How a nanobody meets the strand and loops of a PDZ domain

At the centre of this site is a leucine, the second of two adjacent leucines near the start of the target chain. It lies on a strand, its backbone hydrogen-bonds with the backbone of the binder, and its side chain is touched by residues from all three of the binder's variable loops. The target is a PDZ domain-containing protein from Ideonella sakaiensis, and the sequence studied may be one domain of it. PDZ domains are small folds that commonly bind the tail ends of other proteins.

Target sequence: MGVDTGLLVAQASGPAAAAGISQGDVLLSINGAPAGNIDEVRAAVAKADKTVAVLIWRDGNKIFVPVRLG

The binder is a nanobody, a single antibody domain that makes contact mainly through three loops, CDR1, CDR2 and CDR3. Both chains are numbered sequentially from their first residue, so the binder numbers do not follow an antibody scheme.

Starting nanobody: EVQLLESGGGLVQPGGSLRLSCAASGRTSSIKLMGWFRQAPGKGREFVATILWGSGRTYYGDSVKGRFTISRDNSKNTAYLQMNSLRAEDTAVYYCAATTDSLRNYRSESGYDYWGQGTQVTVSS

Structure prediction before any mutation:
Amino acid sequence: MGVDTGLLVAQASGPAAAAGISQGDVLLSINGAPAGNIDEVRAAVAKADKTVAVLIWRDGNKIFVPVRLG
Amino acid sequence: EVQLLESGGGLVQPGGSLRLSCAASGRTSSIKLMGWFRQAPGKGREFVATILWGSGRTYYGDSVKGRFTISRDNSKNTAYLQMNSLRAEDTAVYYCAATTDSLRNYRSESGYDYWGQGTQVTVSS
């Protein structure tokens, strides 16, 4: 897994932005499930209760970011 | 919506350089990501490079990293692809692509909603 399959954040808002996710980040996974398309992201968020663990690629590093949903 | 027009393709010898341009028109203020794909005969479209329109951050395919540079001029709504150290395997039709969505797979053609008609680049001795 790397930047080859992730989703590029062109604009961040809401809980993602509040958690420190910003434009230029690449979403790699959410709660361990690959973030290959928008539908997978929506499904993972819909299944989550309070928080999701988002893995992002930023400036050559993989970073886990906890994102509070509610 | 958004229309894209590529230019700058041509015939060049191995080791040479070319600069491609992609001019955007229409609802250009909505563009979030603009980039390049290429298609060699008998192959699928391969991701080349993309640029975040707001920040100017750039992303490259592995086969072109270090040789190609993508840039943009917001005042002209134009993206550029400077291609250096060209090789025979760079021969392809190069397509400009753009999306207005904020979260997309930048390496997949399905991540882009708008496409140009392509410009031919041929690298041959």

Every structure and every ranking described here is calculated by structure prediction; none of it has been measured, and whether any of these designs really binds is unknown.

In the starting model, CDR3 does much of the work. Ser102 and Arg104 pair backbone to backbone with the target's Ala10, Gln11 and Leu8, while Leu103 points into a hydrophobic patch of Leu7, Val9 and Leu27. Arg107 forms a salt bridge with the target's Asp4. CDR1 supplies Lys32 and Leu33, and CDR2 reaches Leu8, Ala10, Gln23 and Gly24. Each design below is compared with the working design, the best one so far, which at the outset is this starting nanobody.

The first design carries Y59V, in CDR2. Tyr59 rests on the target's Leu8, and its side chain hydrogen-bonds to the backbone of Gly24. With valine there, the design ranks far worse, and the starting nanobody remains the working design. The model no longer settles on a reliable placement, so no new contacts can be read from it. The likely reason is that valine is smaller than tyrosine and has no hydroxyl with which to replace the hydrogen bond.

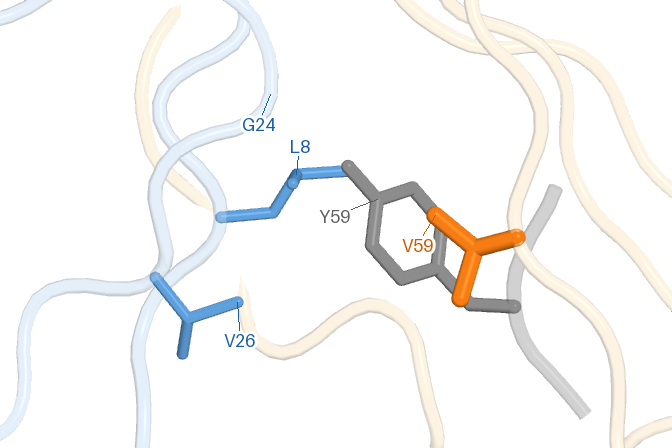
Close-up of Y59V, with the old side chain in gray, the new one in orange, and the target's Leu8, Gly24 and Val26 in blue. Each close-up shows one of several predicted models, with close polar atoms joined by dashes; a bond that most other predictions lack is treated as absent in the text.

The next mutation is R57H, also in CDR2. Arg57 lies against the target's Gly24 and forms a salt bridge with its Asp59. Predicted binding is essentially unchanged, and the mutation is not carried forward. His57 makes only marginal contact with Gln23 and Gly24, and the salt bridge is gone. That suggests the charge pair with Asp59 adds little to the predicted binding.

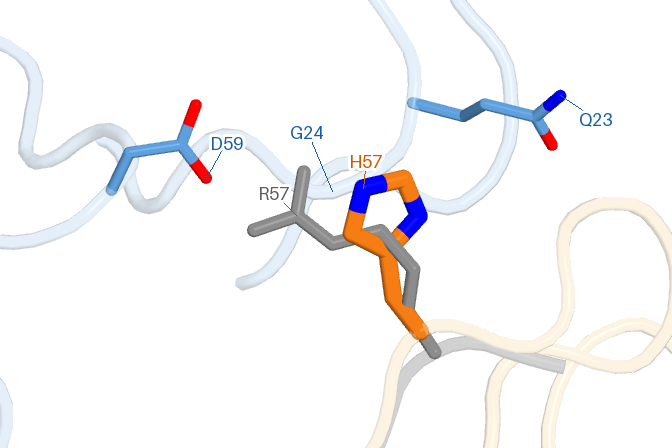
Close-up of R57H beside the target's Gln23, Gly24 and Asp59.

N105Y changes a CDR3 residue that has only loose contact with the target, near Asp4, Thr5, Gly6, Leu7 and Gly36. This design is inferior by the score, and the working design stays as it was. Tyr105 has no dependable modelled position to describe. A tentative explanation is that a compact, polar side chain suits this surface beside Asp4 and Thr5, and tyrosine is much bulkier and more hydrophobic than asparagine.

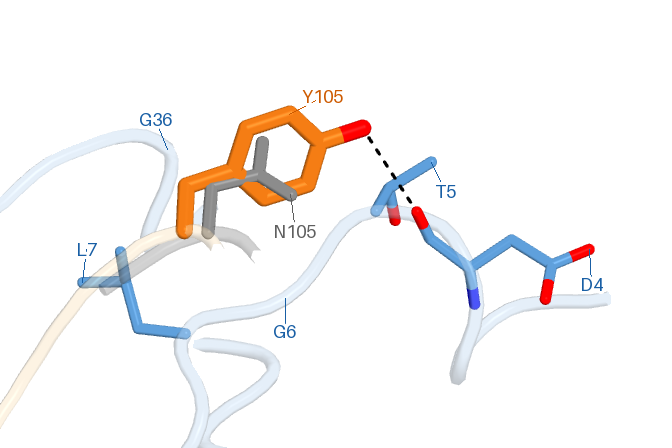
Close-up of N105Y near the target's Asp4, Thr5, Gly6, Leu7 and Gly36.

Two mutations arrive together in the following design: G54S in CDR2 and D101E in CDR3. Gly54 sits close to the target's Gln23 without much contact, and Asp101 is similarly marginal to Ala10. The pair is predicted to be helpful, and it becomes the working design. Ser54 now hydrogen-bonds to Gln23, a plausible gain because glycine has no side chain to offer, while Glu101 is as peripheral as Asp101 was. Elsewhere, Arg107 gains a hydrogen bond to the backbone of Val3 and Leu52 loses its contact with Leu8. Since the two mutations were never separated, neither can claim the improvement.

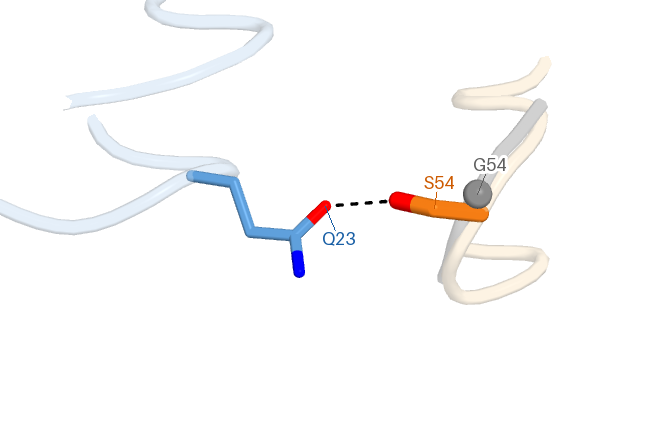
Close-up of G54S facing the target's Gln23.

L52R puts a charged side chain in the middle of CDR2. In the working design, Leu52 touches the target's Ala10 and Gln23. The arginine version falls far behind in the ranking and is dropped. Its interface is not modelled with any confidence. Arginine is long and positively charged, and it probably sits poorly where an uncharged, hydrophobic side chain had lain against Ala10.

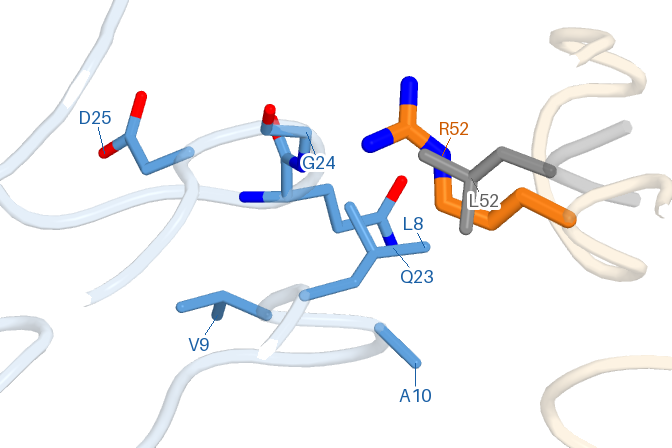
Close-up of L52R among the target's Leu8, Val9, Ala10, Gln23, Gly24 and Asp25.

At the same position, L52I replaces leucine with its branched isomer, starting again from contacts with Ala10 and Gln23. Predicted binding is improved, and this becomes the working design. Ile52 touches Leu8 as well as Ala10 and Gln23, which may be the source of the gain: the side chain is still hydrophobic, with a different shape. The surroundings shift too. Ser55 gains a hydrogen bond to Gln23, while Ser54 loses its own, Lys32 leaves Ala10, and Arg107 gives up its bond to the Val3 backbone.

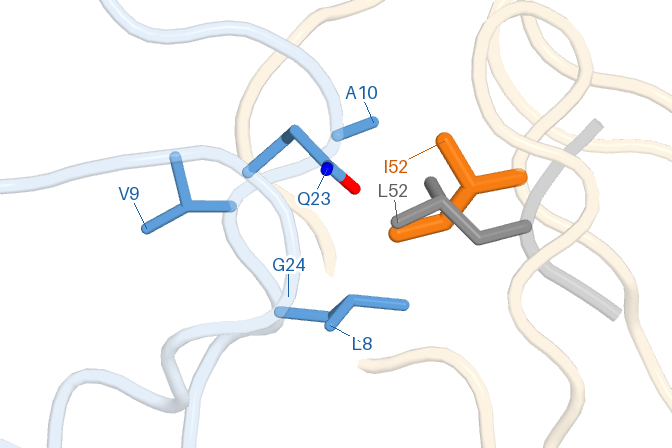
Close-up of L52I with the target's Leu8, Val9, Ala10, Gln23 and Gly24.

Another paired design combines R57Y in CDR2 with N105V in CDR3. Arg57 still contacts Gly24 and pairs with Asp59, and Asn105 still has only light contact with the target's Asp4 to Leu7 stretch. Together the mutations rank worse, and neither is kept. Yet Tyr57 covers both Gln23 and Gly24, and Val105 sits against Leu7, so the modelled contacts do not explain the drop. Nor can the loss be assigned to one mutation, although N105V, like N105Y, removes a polar side chain from that spot.

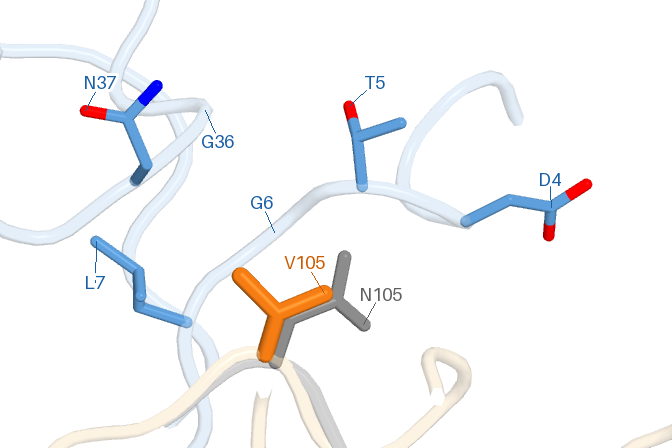
Close-up of N105V near the target's Asp4, Thr5, Gly6, Leu7, Gly36 and Asn37.

L33V shortens a CDR1 side chain whose recorded partner is the target's Leu8. The score barely distinguishes this design from the working design, which is retained. Val33 still meets Leu8, and that probably accounts for the tolerance, since both residues are hydrophobic. Small rearrangements roughly offset one another: Tyr59 now touches Gly24 and Tyr106 touches Val26, while Lys32 loses Gln11 and Ile52 loses Gln23.

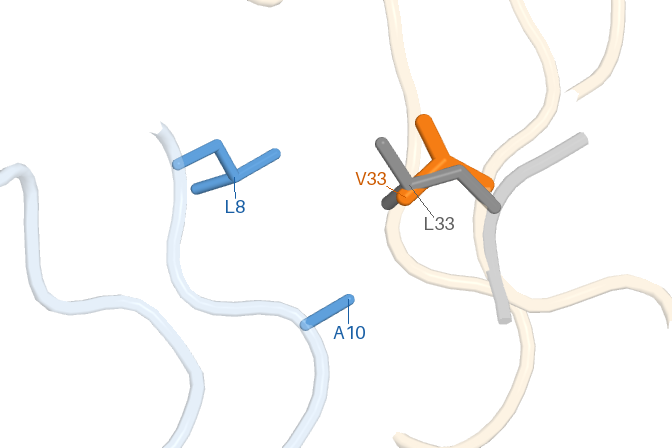
Close-up of L33V with the target's Leu8 and Ala10.

Y59I returns to the CDR2 tyrosine, which still covers Leu8 and hydrogen-bonds to the Gly24 backbone. Isoleucine is predicted to be harmful here, and it is not adopted. This time the model does give a clear pose: Ile59 contacts Met1 and Leu8, Ser55 touches Gln23, and Leu103 reaches Val41. Hydrophobic contact is therefore preserved, even extended, which points to the missing hydrogen bond to Gly24 as the likelier cost.

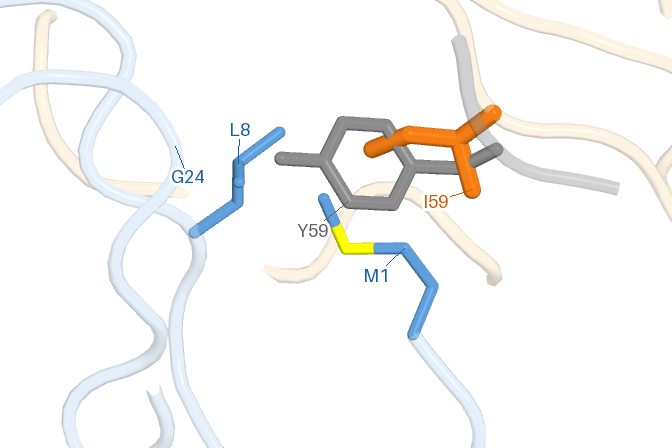
Close-up of Y59I beside the target's Met1, Leu8 and Gly24.

R104M changes a CDR3 residue whose backbone pairs with the backbone of the target's Leu8, with no notable contact from the arginine side chain itself. The methionine design ranks better and becomes the working design. The backbone pairing survives, and the Met104 side chain now lies against Leu8. An uncharged, flexible, hydrophobic side chain plausibly suits a leucine better than a charged one does.

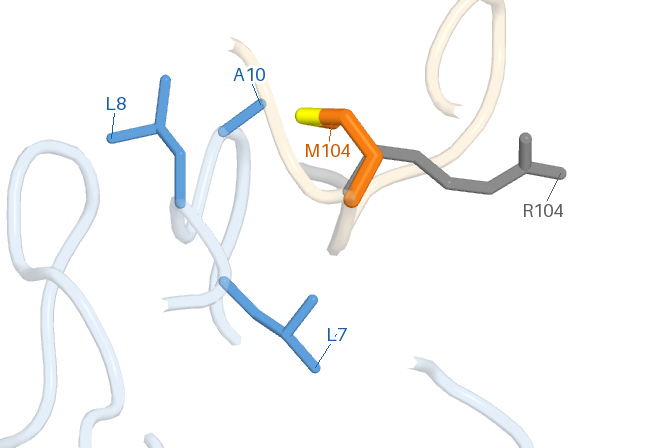
Close-up of R104M near the target's Leu7, Leu8 and Ala10.

S102T adds a methyl group to the CDR3 residue that pairs through its backbone with Ala10 and Gln11 and also contacts the Gln11 side chain. The mutation looks harmless, with a score about level, and it is not carried forward. Thr102 keeps all of those contacts, as might be expected of a residue that retains the hydroxyl and grows only slightly. Lys32 exchanges its contact with Gln11 for a hydrogen bond to the same residue.

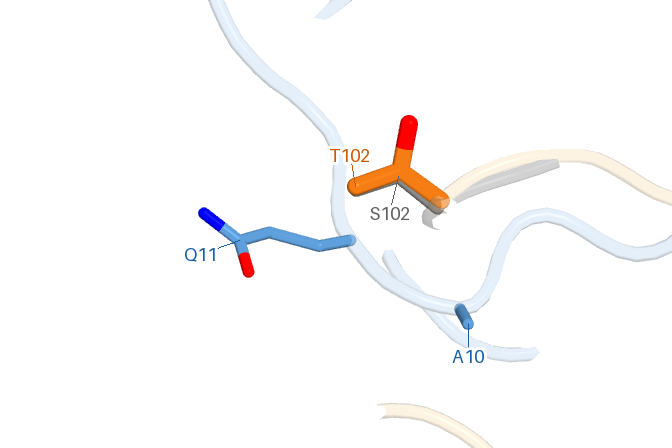
Close-up of S102T against the target's Ala10 and Gln11.

Y59V comes back, now joined by N105G. Tyr59 has its familiar contacts with Leu8 and Gly24, and Asn105 remains lightly placed near Asp4, Gly6, Leu7 and Gly36. Predicted binding is greatly reduced, and the working design is unchanged. The computed pose is too uncertain to interpret. Losing the tyrosine's ring and hydroxyl could account for much of this, as Y59V alone had a similarly large effect on the starting nanobody, but the share due to N105G remains unknown.

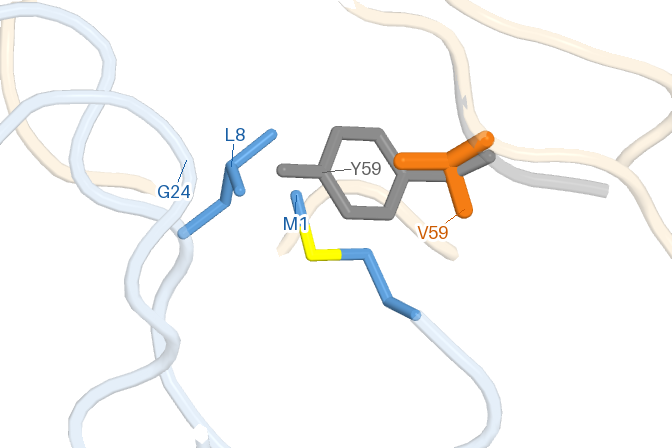
Close-up of Y59V with the target's Met1, Leu8 and Gly24.

L33D places a negative charge at the CDR1 position that touches Leu8. It is strongly inferior by the score and is set aside. No trustworthy interface emerges for Asp33. The contrast with the harmless L33V suggests that hydrophobic character matters here, because an aspartate gains nothing from facing a leucine.

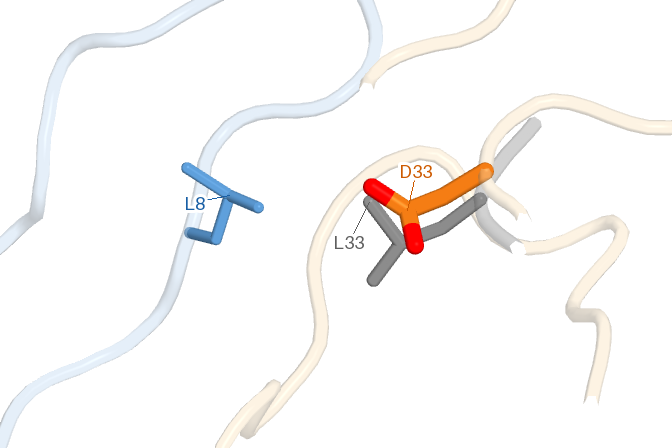
Close-up of L33D facing the target's Leu8.

L103K alters the CDR3 leucine that reaches into the target's hydrophobic patch, now touching Leu7, Val9, Leu27 and Ile38. The result is a large predicted loss, and the leucine stays. The prediction offers no firm position for the lysine. A positive charge surrounded by four aliphatic side chains is a poor match, which is the simplest reading.

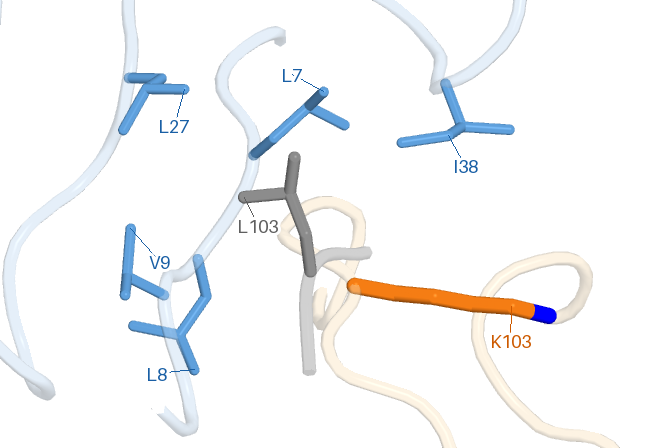
Close-up of L103K, laid onto the earlier design's pose, among the target's Leu7, Leu8, Val9, Leu27 and Ile38.

The next design pairs R57H, seen earlier alone, with Y106W in CDR3. Arg57 contacts Gly24 and bridges to Asp59, while Tyr106 rests on Leu8. The combination is superior by the score and becomes the working design. His57 keeps the Gly24 contact without the salt bridge, and Trp106 spreads over Met1, Val3, Leu8 and Val26. The larger aromatic surface may well help, particularly as R57H alone made little difference in the starting nanobody, but Y106W was not tested by itself. Around them, Ser54 regains its hydrogen bond to Gln23, and Ser55 trades its own for simple contact.

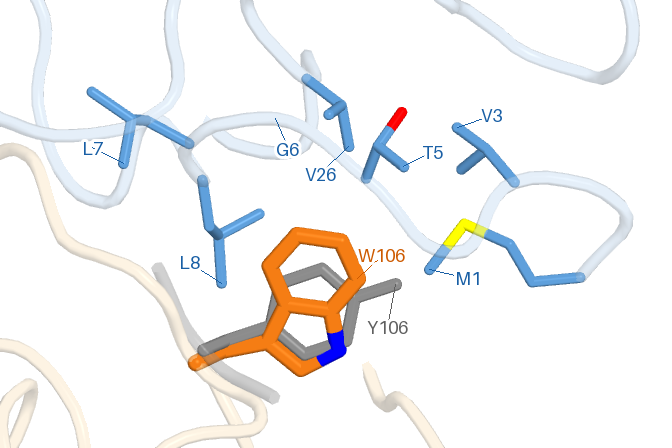
Close-up of Y106W near the target's Met1, Val3, Thr5, Gly6, Leu7, Leu8 and Val26.

Y59N and L103H are made together. Tyr59 now covers Met1 and Leu8 and bonds to the Gly24 backbone, and Leu103 fills the patch of Leu7, Val9, Leu27 and Ile38. The double mutant ranks far worse, so the working design stands. Neither new side chain has a reliable modelled location. Both replacements are more polar than the residues they displace, a likely problem on this hydrophobic surface, though their separate effects cannot be told apart.

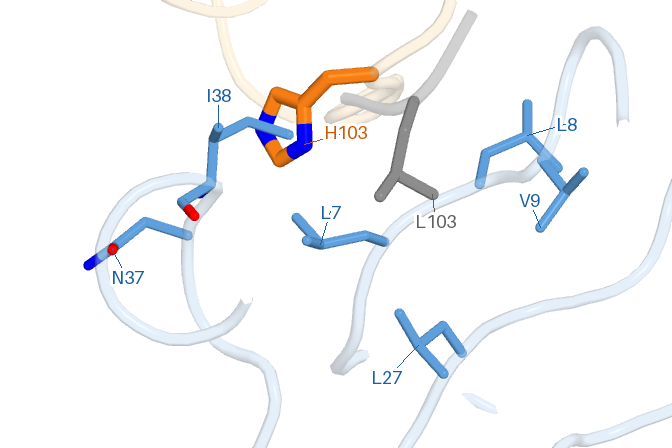
Close-up of L103H, laid onto the earlier design's pose, among the target's Leu7, Leu8, Val9, Leu27, Asn37 and Ile38.

The best design overall therefore carries L52I, G54S, R57H, D101E, R104M and Y106W. It ranks far better than the starting nanobody, and its interface is modelled with confidence.

Final nanobody: EVQLLESGGGLVQPGGSLRLSCAASGRTSSIKLMGWFRQAPGKGREFVATIIWSSGHTYYGDSVKGRFTISRDNSKNTAYLQMNSLRAEDTAVYYCAATTESLMNWRSESGYDYWGQGTQVTVSS

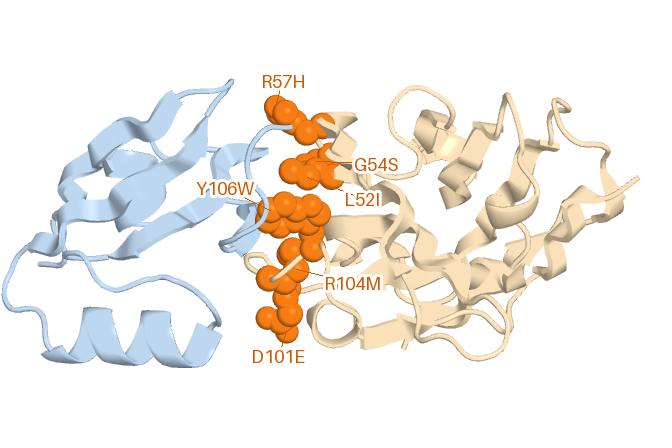
The whole final complex, with the target in pale blue, the binder in pale orange, and the side chains that differ from the start shown as orange spheres.

Taken together, the predictions favor a binder that pairs its CDR3 backbone with the target strand at Leu8, Ala10 and Gln11 and surrounds Leu8 with hydrophobic side chains. Position 103 calls for an aliphatic residue such as leucine to meet Leu7, Val9, Leu27 and Ile38; lysine is strongly disfavored, and histidine did badly in a pair. Position 33 accepts leucine or valine but not aspartate. Position 52 favors isoleucine over leucine and rejects arginine, while methionine is preferred to arginine at 104.

Position 59 wants tyrosine, which combines contact with Leu8 and a hydrogen bond to the Gly24 backbone. Valine and isoleucine each lose out there, and asparagine also failed, though alongside another mutation. At 106, a broad aromatic residue looks promising, with tryptophan's benefit still entangled with R57H. Serine at 54 can reach Gln23, but its value is likewise unproven apart from D101E.

Some positions are more forgiving. Serine and threonine are about equal at 102, and the salt bridge from Arg57 to Asp59 appears dispensable. Asparagine is the safest choice at 105: tyrosine ranks worse there, and valine and glycine appeared only in pairs that also lost ground. Above all, the predictions advise against placing charge against the leucine-rich centre of this site, and against giving up the Tyr59 hydrogen bond for hydrophobic contact alone.